Engineer: The target is coenzyme PQQ synthesis protein D (PqqD) from Brevibacillus: MMSPYQVNKDIFYDQNAEGIFVLTPEGQTILFEDEVACTLWTHICTKETITLEEMLKEISGKFNVNTENTMITNDIQMFLDELVRHRLLTT

The starting nanobody, numbered sequentially, is: EVQLVESGGGLVQPGGSLRLSCAASGFLIQLYGMSWVRQAPGKGLEWIGRIRVDGGTNYNPSLQSLVTISRDNSKNTLYLQMNSLRAEDTATYYCARIVWIDGPLDYWGQGTTVTVSS

Analyst: Every structure and outcome here comes from computation rather than measurement.

Engineer: What does Leu31Phe/Arg50Asn do to the starting design, our first reference?

Analyst: Binder Leu31 sits against target Val36, Ile59, Phe63, Val65 and Ile72, while binder Arg50 forms a salt bridge with target Glu33. Predicted binding is weaker. The variant has no reliable pose, so crowding and a lost charge pair are both possible causes.

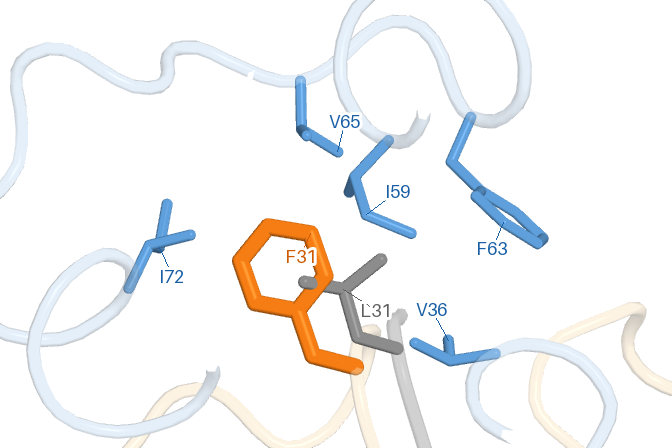
Leu31Phe beside target Val36, Ile59 and Phe63, with the old side chain gray, the new one orange and target residues blue. Dashes in these pictures mark polar contacts in a single prediction; the description keeps to bonds found in a majority of the models.

Engineer: And Leu31Val/Tyr32His, both in CDR1?

Analyst: The leucine covers that hydrophobic patch, and binder Tyr32 hydrogen-bonds to target Asp75. Predicted binding is about the same, so the reference stays. The pair seems tolerated, though its contacts are uncertain.

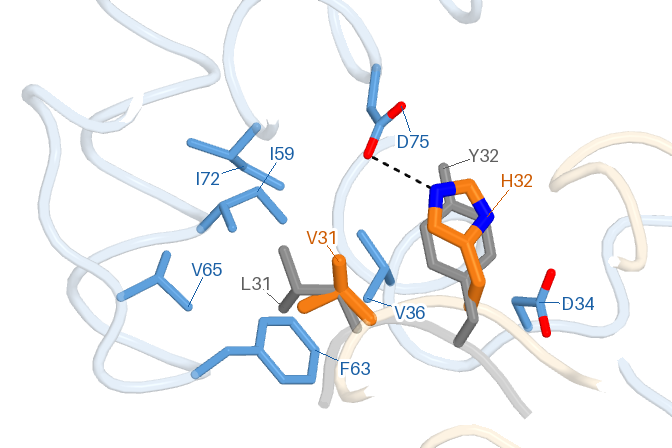
Leu31Val/Tyr32His with target Val36, Phe63 and Asp75.

Engineer: What about Gly26Asn?

Analyst: This CDR1 glycine only grazes target Met71. The mutation brings a predicted gain and is carried forward. Asparagine makes equally marginal contact, so the contacts don't explain it. Elsewhere, binder Asp54 loses a backbone hydrogen bond to target Glu35.

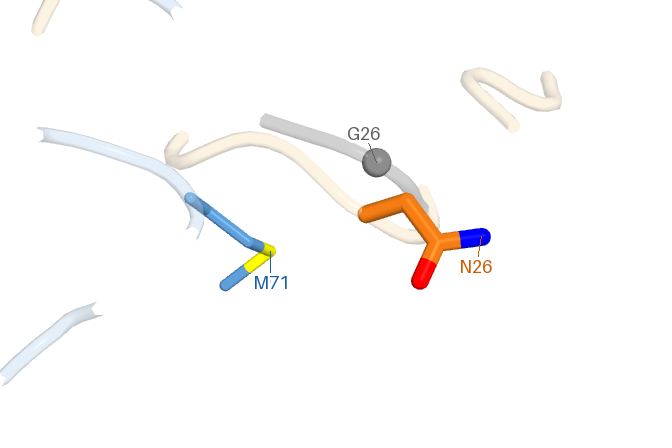
Gly26Asn near target Met71.

Engineer: How does Trp100Ile fare in CDR3?

Analyst: The tryptophan lies against target Asp34, Val36, Asp75, Ile76 and Phe79. Predicted binding is much weaker. No dependable pose emerges, but isoleucine probably cannot cover the surface that the broad indole ring does.

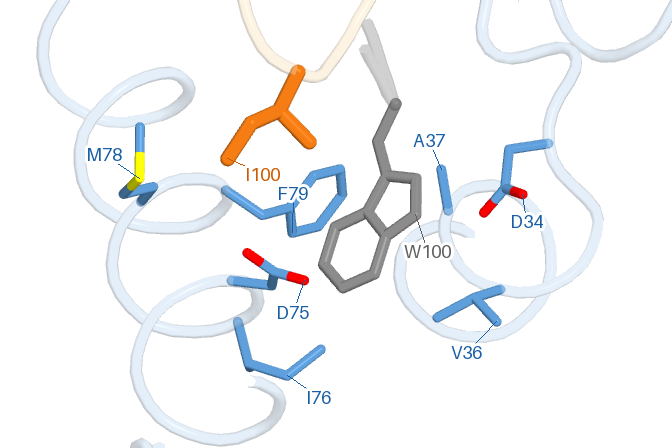
Trp100Ile among target Val36, Ile76 and Phe79.

Engineer: And Gly33Phe/Trp100Asn?

Analyst: Binder Gly33 makes a backbone hydrogen bond to target Asp34, which the tryptophan also touches. This is a large predicted loss, with the pose unresolved. Added bulk at 33, the missing ring at 100, or both could be responsible.

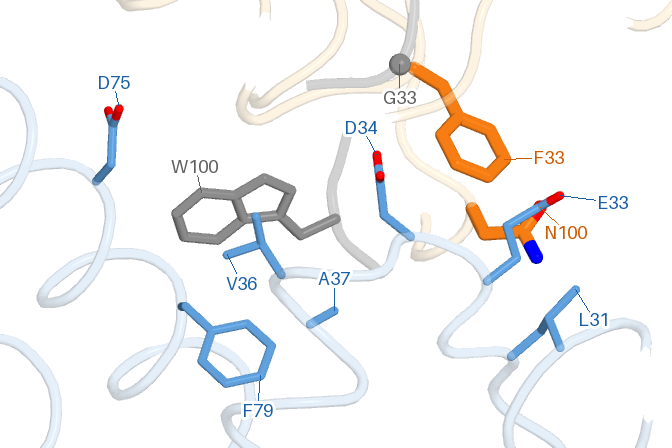
Gly33Phe/Trp100Asn laid onto the reference pose, with target Asp34, Val36 and Phe79.

Engineer: What happens with Asp102Met?

Analyst: This CDR3 aspartate rests on target Ile30 and hydrogen-bonds to the backbone of target Leu31 through both its own backbone and its side chain. The variant is expected to be a weaker binder. Its placement is uncertain, but methionine presumably cannot replace the side-chain bond.

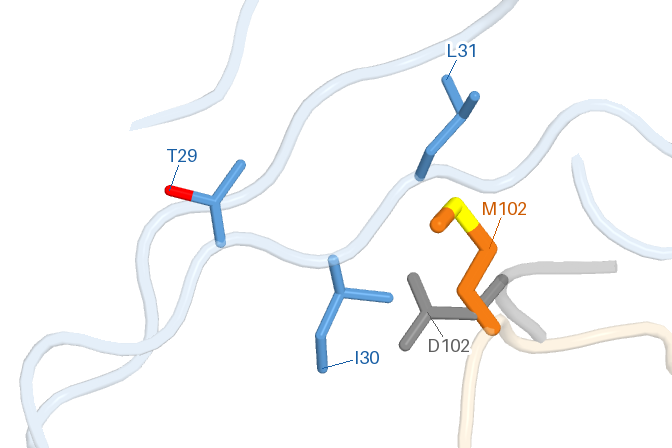
Asp102Met beside target Thr29, Ile30 and Leu31.

Engineer: What about Asp54Ser/Asp102Asn?

Analyst: Asp54 in CDR2 just brushes target Glu35, and binder Asp102 holds the target strand as described. Predicted binding is much stronger, making this the reference. Ser54 packs against Glu35 and forms backbone and side-chain hydrogen bonds with it, while Asn102 keeps the strand contacts. Removing negative charges may also suit this acidic surface, though neither mutation can take sole credit.

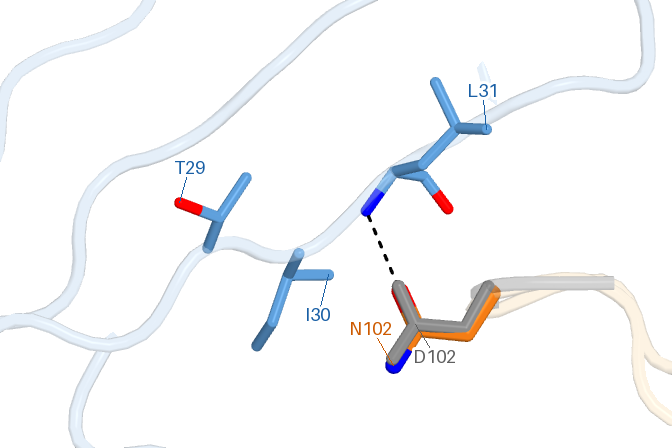
Asp102Asn beside target Thr29, Ile30 and Leu31.

Engineer: How does Leu31Met/Trp100Tyr compare?

Analyst: Binder Leu31 occupies its hydrophobic patch, and Trp100 now meets target Val36, Ala37, Leu40, Asp75 and Phe79. The predicted loss is large. There is no trustworthy pose, but such conservative swaps suggest that shape matters at one or both positions.

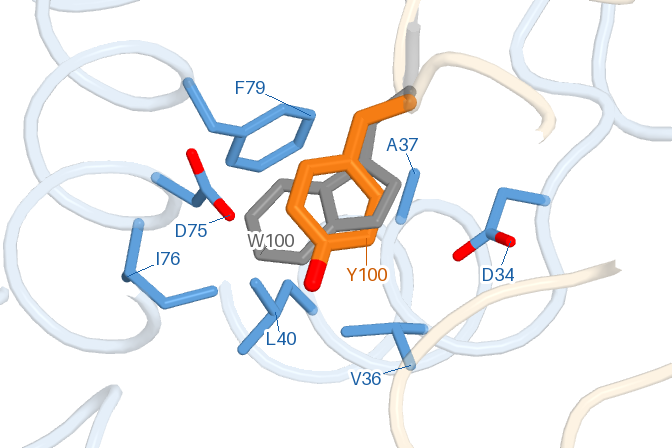
Trp100Tyr among target Val36, Leu40 and Phe79.

Engineer: And Arg50Tyr, in CDR2?

Analyst: The arginine pairs with target Glu33. Predicted binding is much weaker. Tyrosine can't be placed reliably, but losing the salt bridge is a likely cause, consistent with the round containing Arg50Asn.

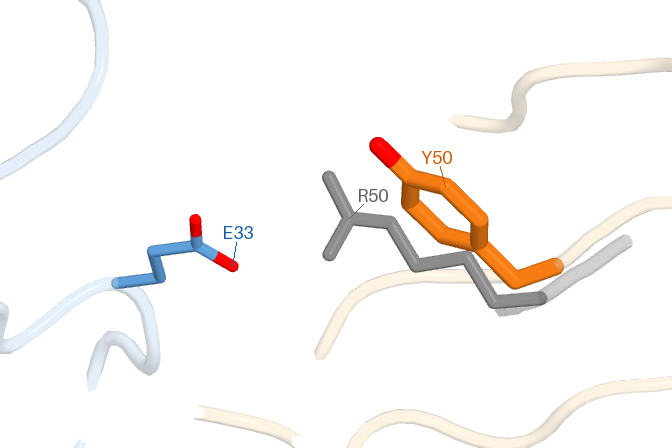
Arg50Tyr near target Glu33.

Engineer: What does Leu28Tyr/Tyr32Asp do?

Analyst: In CDR1, Leu28 contacts target Val65, Asn69 and Ile72, and Tyr32 bonds to target Asp75. This is expected to be a much weaker binder, with no clear pose. The new aspartate could repel Asp75, or tyrosine could be too bulky at 28.

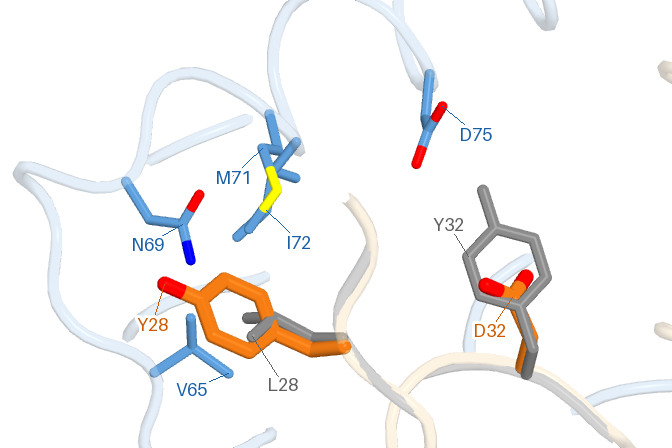
Leu28Tyr/Tyr32Asp laid onto the reference pose, with target Val65, Ile72 and Asp75.

Engineer: And Phe27Met?

Analyst: This CDR1 phenylalanine scarcely reaches target Met71. Predicted binding is stronger, and the mutation joins the reference. Methionine's contact is just as faint, leaving the gain unexplained.

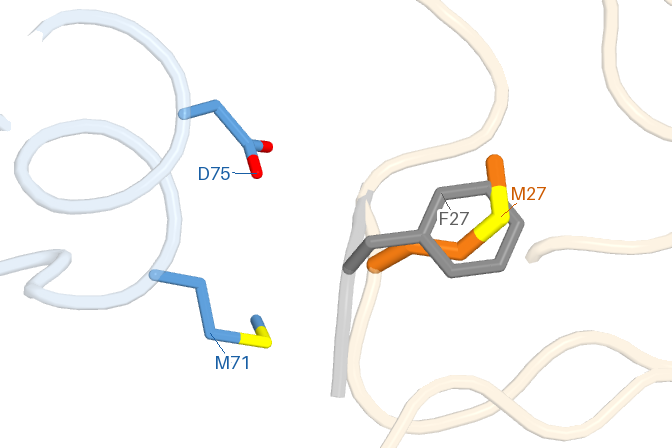
Phe27Met with target Met71 and Asp75.

Engineer: What comes of Tyr32Phe/Val99Ala?

Analyst: Binder Tyr32 still hydrogen-bonds to target Asp75, and Val99 in CDR3 skims target Glu33. The pair gives a predicted gain and is kept. Phe32 packs against Asp75, Ala99 stays marginal, and binder Arg97 gains a salt bridge to Asp75. Removing the hydroxyl may make way for that arginine, but either mutation could contribute.

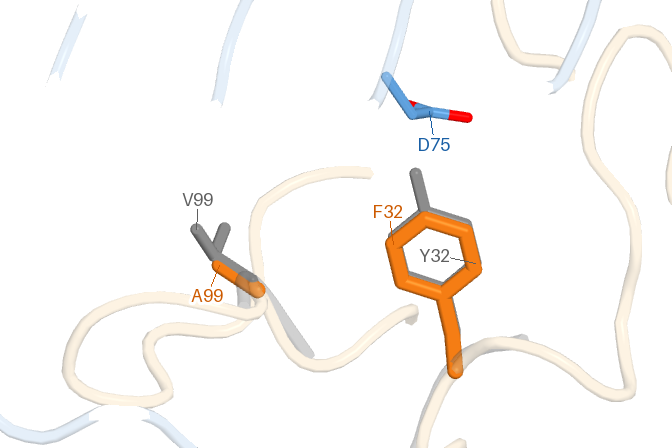
Tyr32Phe/Val99Ala with target Asp75.

Engineer: How about Asn26Met?

Analyst: Binder Asn26 now rests against target Met71. Predicted binding is essentially unchanged, so asparagine stays. Methionine makes the same contact with no apparent advantage.

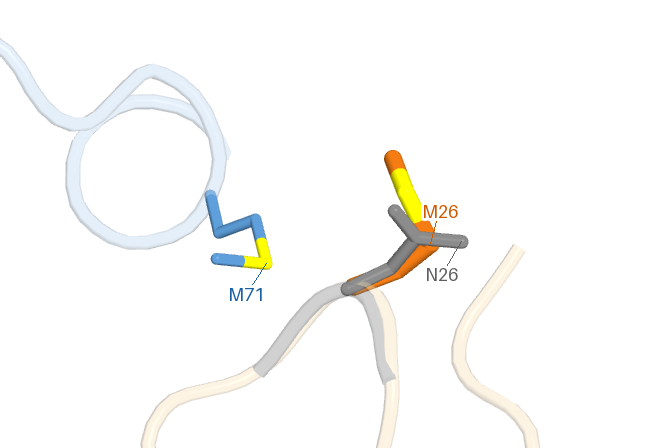
Asn26Met near target Met71.

Engineer: And Asn26Gly/Ile101Val?

Analyst: The asparagine touches target Met71, while Ile101 in CDR3 meets target Phe32, Phe79 and Glu82. There is no clear predicted gain or loss, and the reference holds. Glycine hardly reaches Met71, and valine keeps isoleucine's partners. Since Gly26Asn helped earlier, the mutations may offset each other, or position 26 may matter less now.

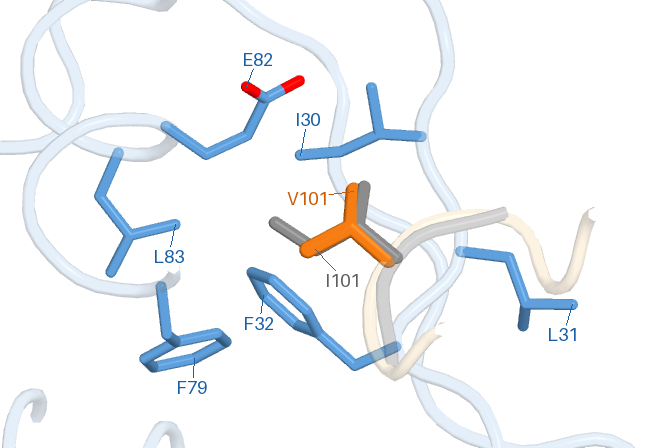
Ile101Val among target Phe32, Phe79 and Glu82.

Engineer: What does Asn26Glu do to the contact with target Met71?

Analyst: Predicted binding stays about level, and the mutation isn't kept. Glutamate only brushes Met71, suggesting that this packing contributes little.

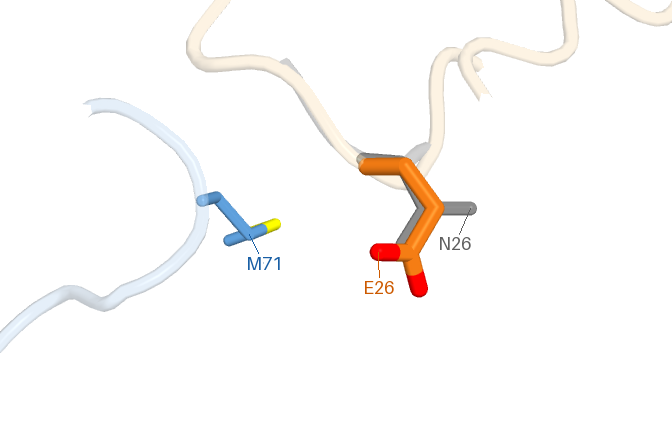
Asn26Glu near target Met71.

Engineer: What about Asn102Leu?

Analyst: Binder Asn102 lies on target Ile30, with backbone and side-chain bonds to the backbone of target Leu31. A large predicted loss follows. Leucine keeps the packing and backbone pairing but loses the side-chain bond, which probably matters, as Asp102Met also suggested. Backbone bonds from binder Val53 to target Asp34 and binder Trp100 to target Glu33 disappear too.

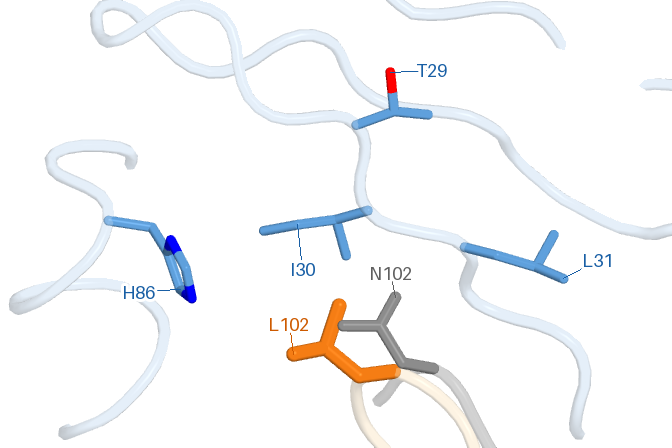
Asn102Leu with target Ile30, Leu31 and His86.

Engineer: And Trp100Gly?

Analyst: The tryptophan pairs backbones with target Glu33 and contacts target Val36, Ala37, Leu40, Asp75, Ile76 and Phe79. Predicted binding is much weaker. The pose is uncertain, but glycine presumably leaves that surface uncovered and may loosen the loop.

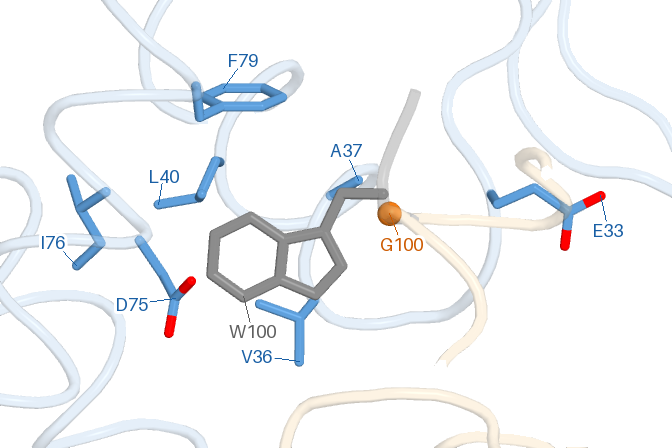
Trp100Gly laid onto the reference pose, with target Val36, Leu40 and Phe79.

Engineer: How does Val53Arg fare?

Analyst: This CDR2 valine nestles against target Asp34, Glu35, Val36 and Phe63, with a backbone bond to Asp34. The variant is expected to be a weaker binder. Arginine gains a salt bridge to Glu35 and still touches Phe63, but loses the other contacts. Binder Trp100 picks up packing on Asp34 while losing its backbone bond to target Glu33. The charge pair apparently cannot make up for valine's close fit.

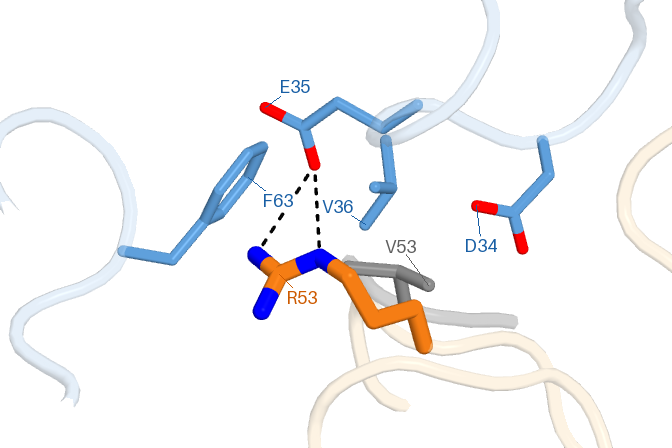
Val53Arg with target Asp34, Glu35, Val36 and Phe63.

Engineer: Which design is best overall?

Analyst: The one carrying Gly26Asn/Phe27Met/Tyr32Phe/Asp54Ser/Val99Ala/Asp102Asn, whose predicted binding is much stronger than the starting design's: EVQLVESGGGLVQPGGSLRLSCAASNMLIQLFGMSWVRQAPGKGLEWIGRIRVSGGTNYNPSLQSLVTISRDNSKNTLYLQMNSLRAEDTATYYCARIAWINGPLDYWGQGTTVTVSS

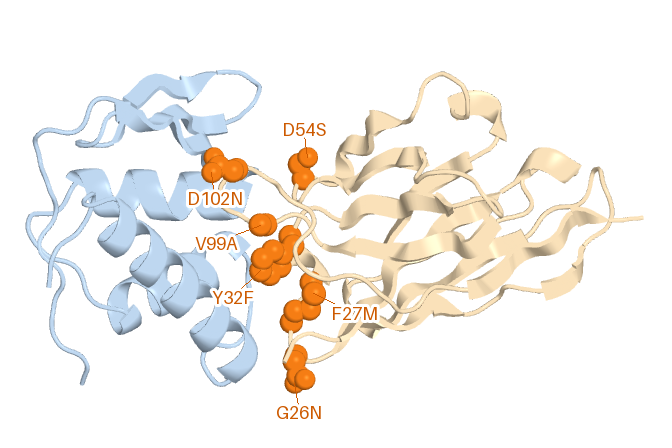
The final complex, with the target pale blue, the binder pale orange and side chains that differ from the start as orange spheres.

Engineer: So what does this target want from a binder?

Analyst: The predictions favor a hydrophobic center bordered by polar contacts. Binder Trp100 covers the helical surface around target Val36 and Phe79, and every variant replacing it shows a large predicted loss. Aliphatic side chains at binder positions 28, 31, 53 and 101 extend the packing, with valine tolerated at 31 and 101 in paired mutations.

Around that center, they favor binder Arg50 opposite target Glu33, binder Phe32 and Arg97 at target Asp75, and a short polar side chain such as asparagine at 102 to bond with the target strand. Serine is favored at binder position 54, although it, Phe32, Ala99 and Asn102 are supported only in pairs. At the binder's edge, position 26 accepts several side chains, and methionine is preferred to phenylalanine at 27 for no evident reason.

The predictions argue against shrinking Trp100, removing Arg50's charge, making 102 hydrophobic or putting arginine at 53. Less certainly, they also discourage acidic residues facing target Glu35 or Asp75.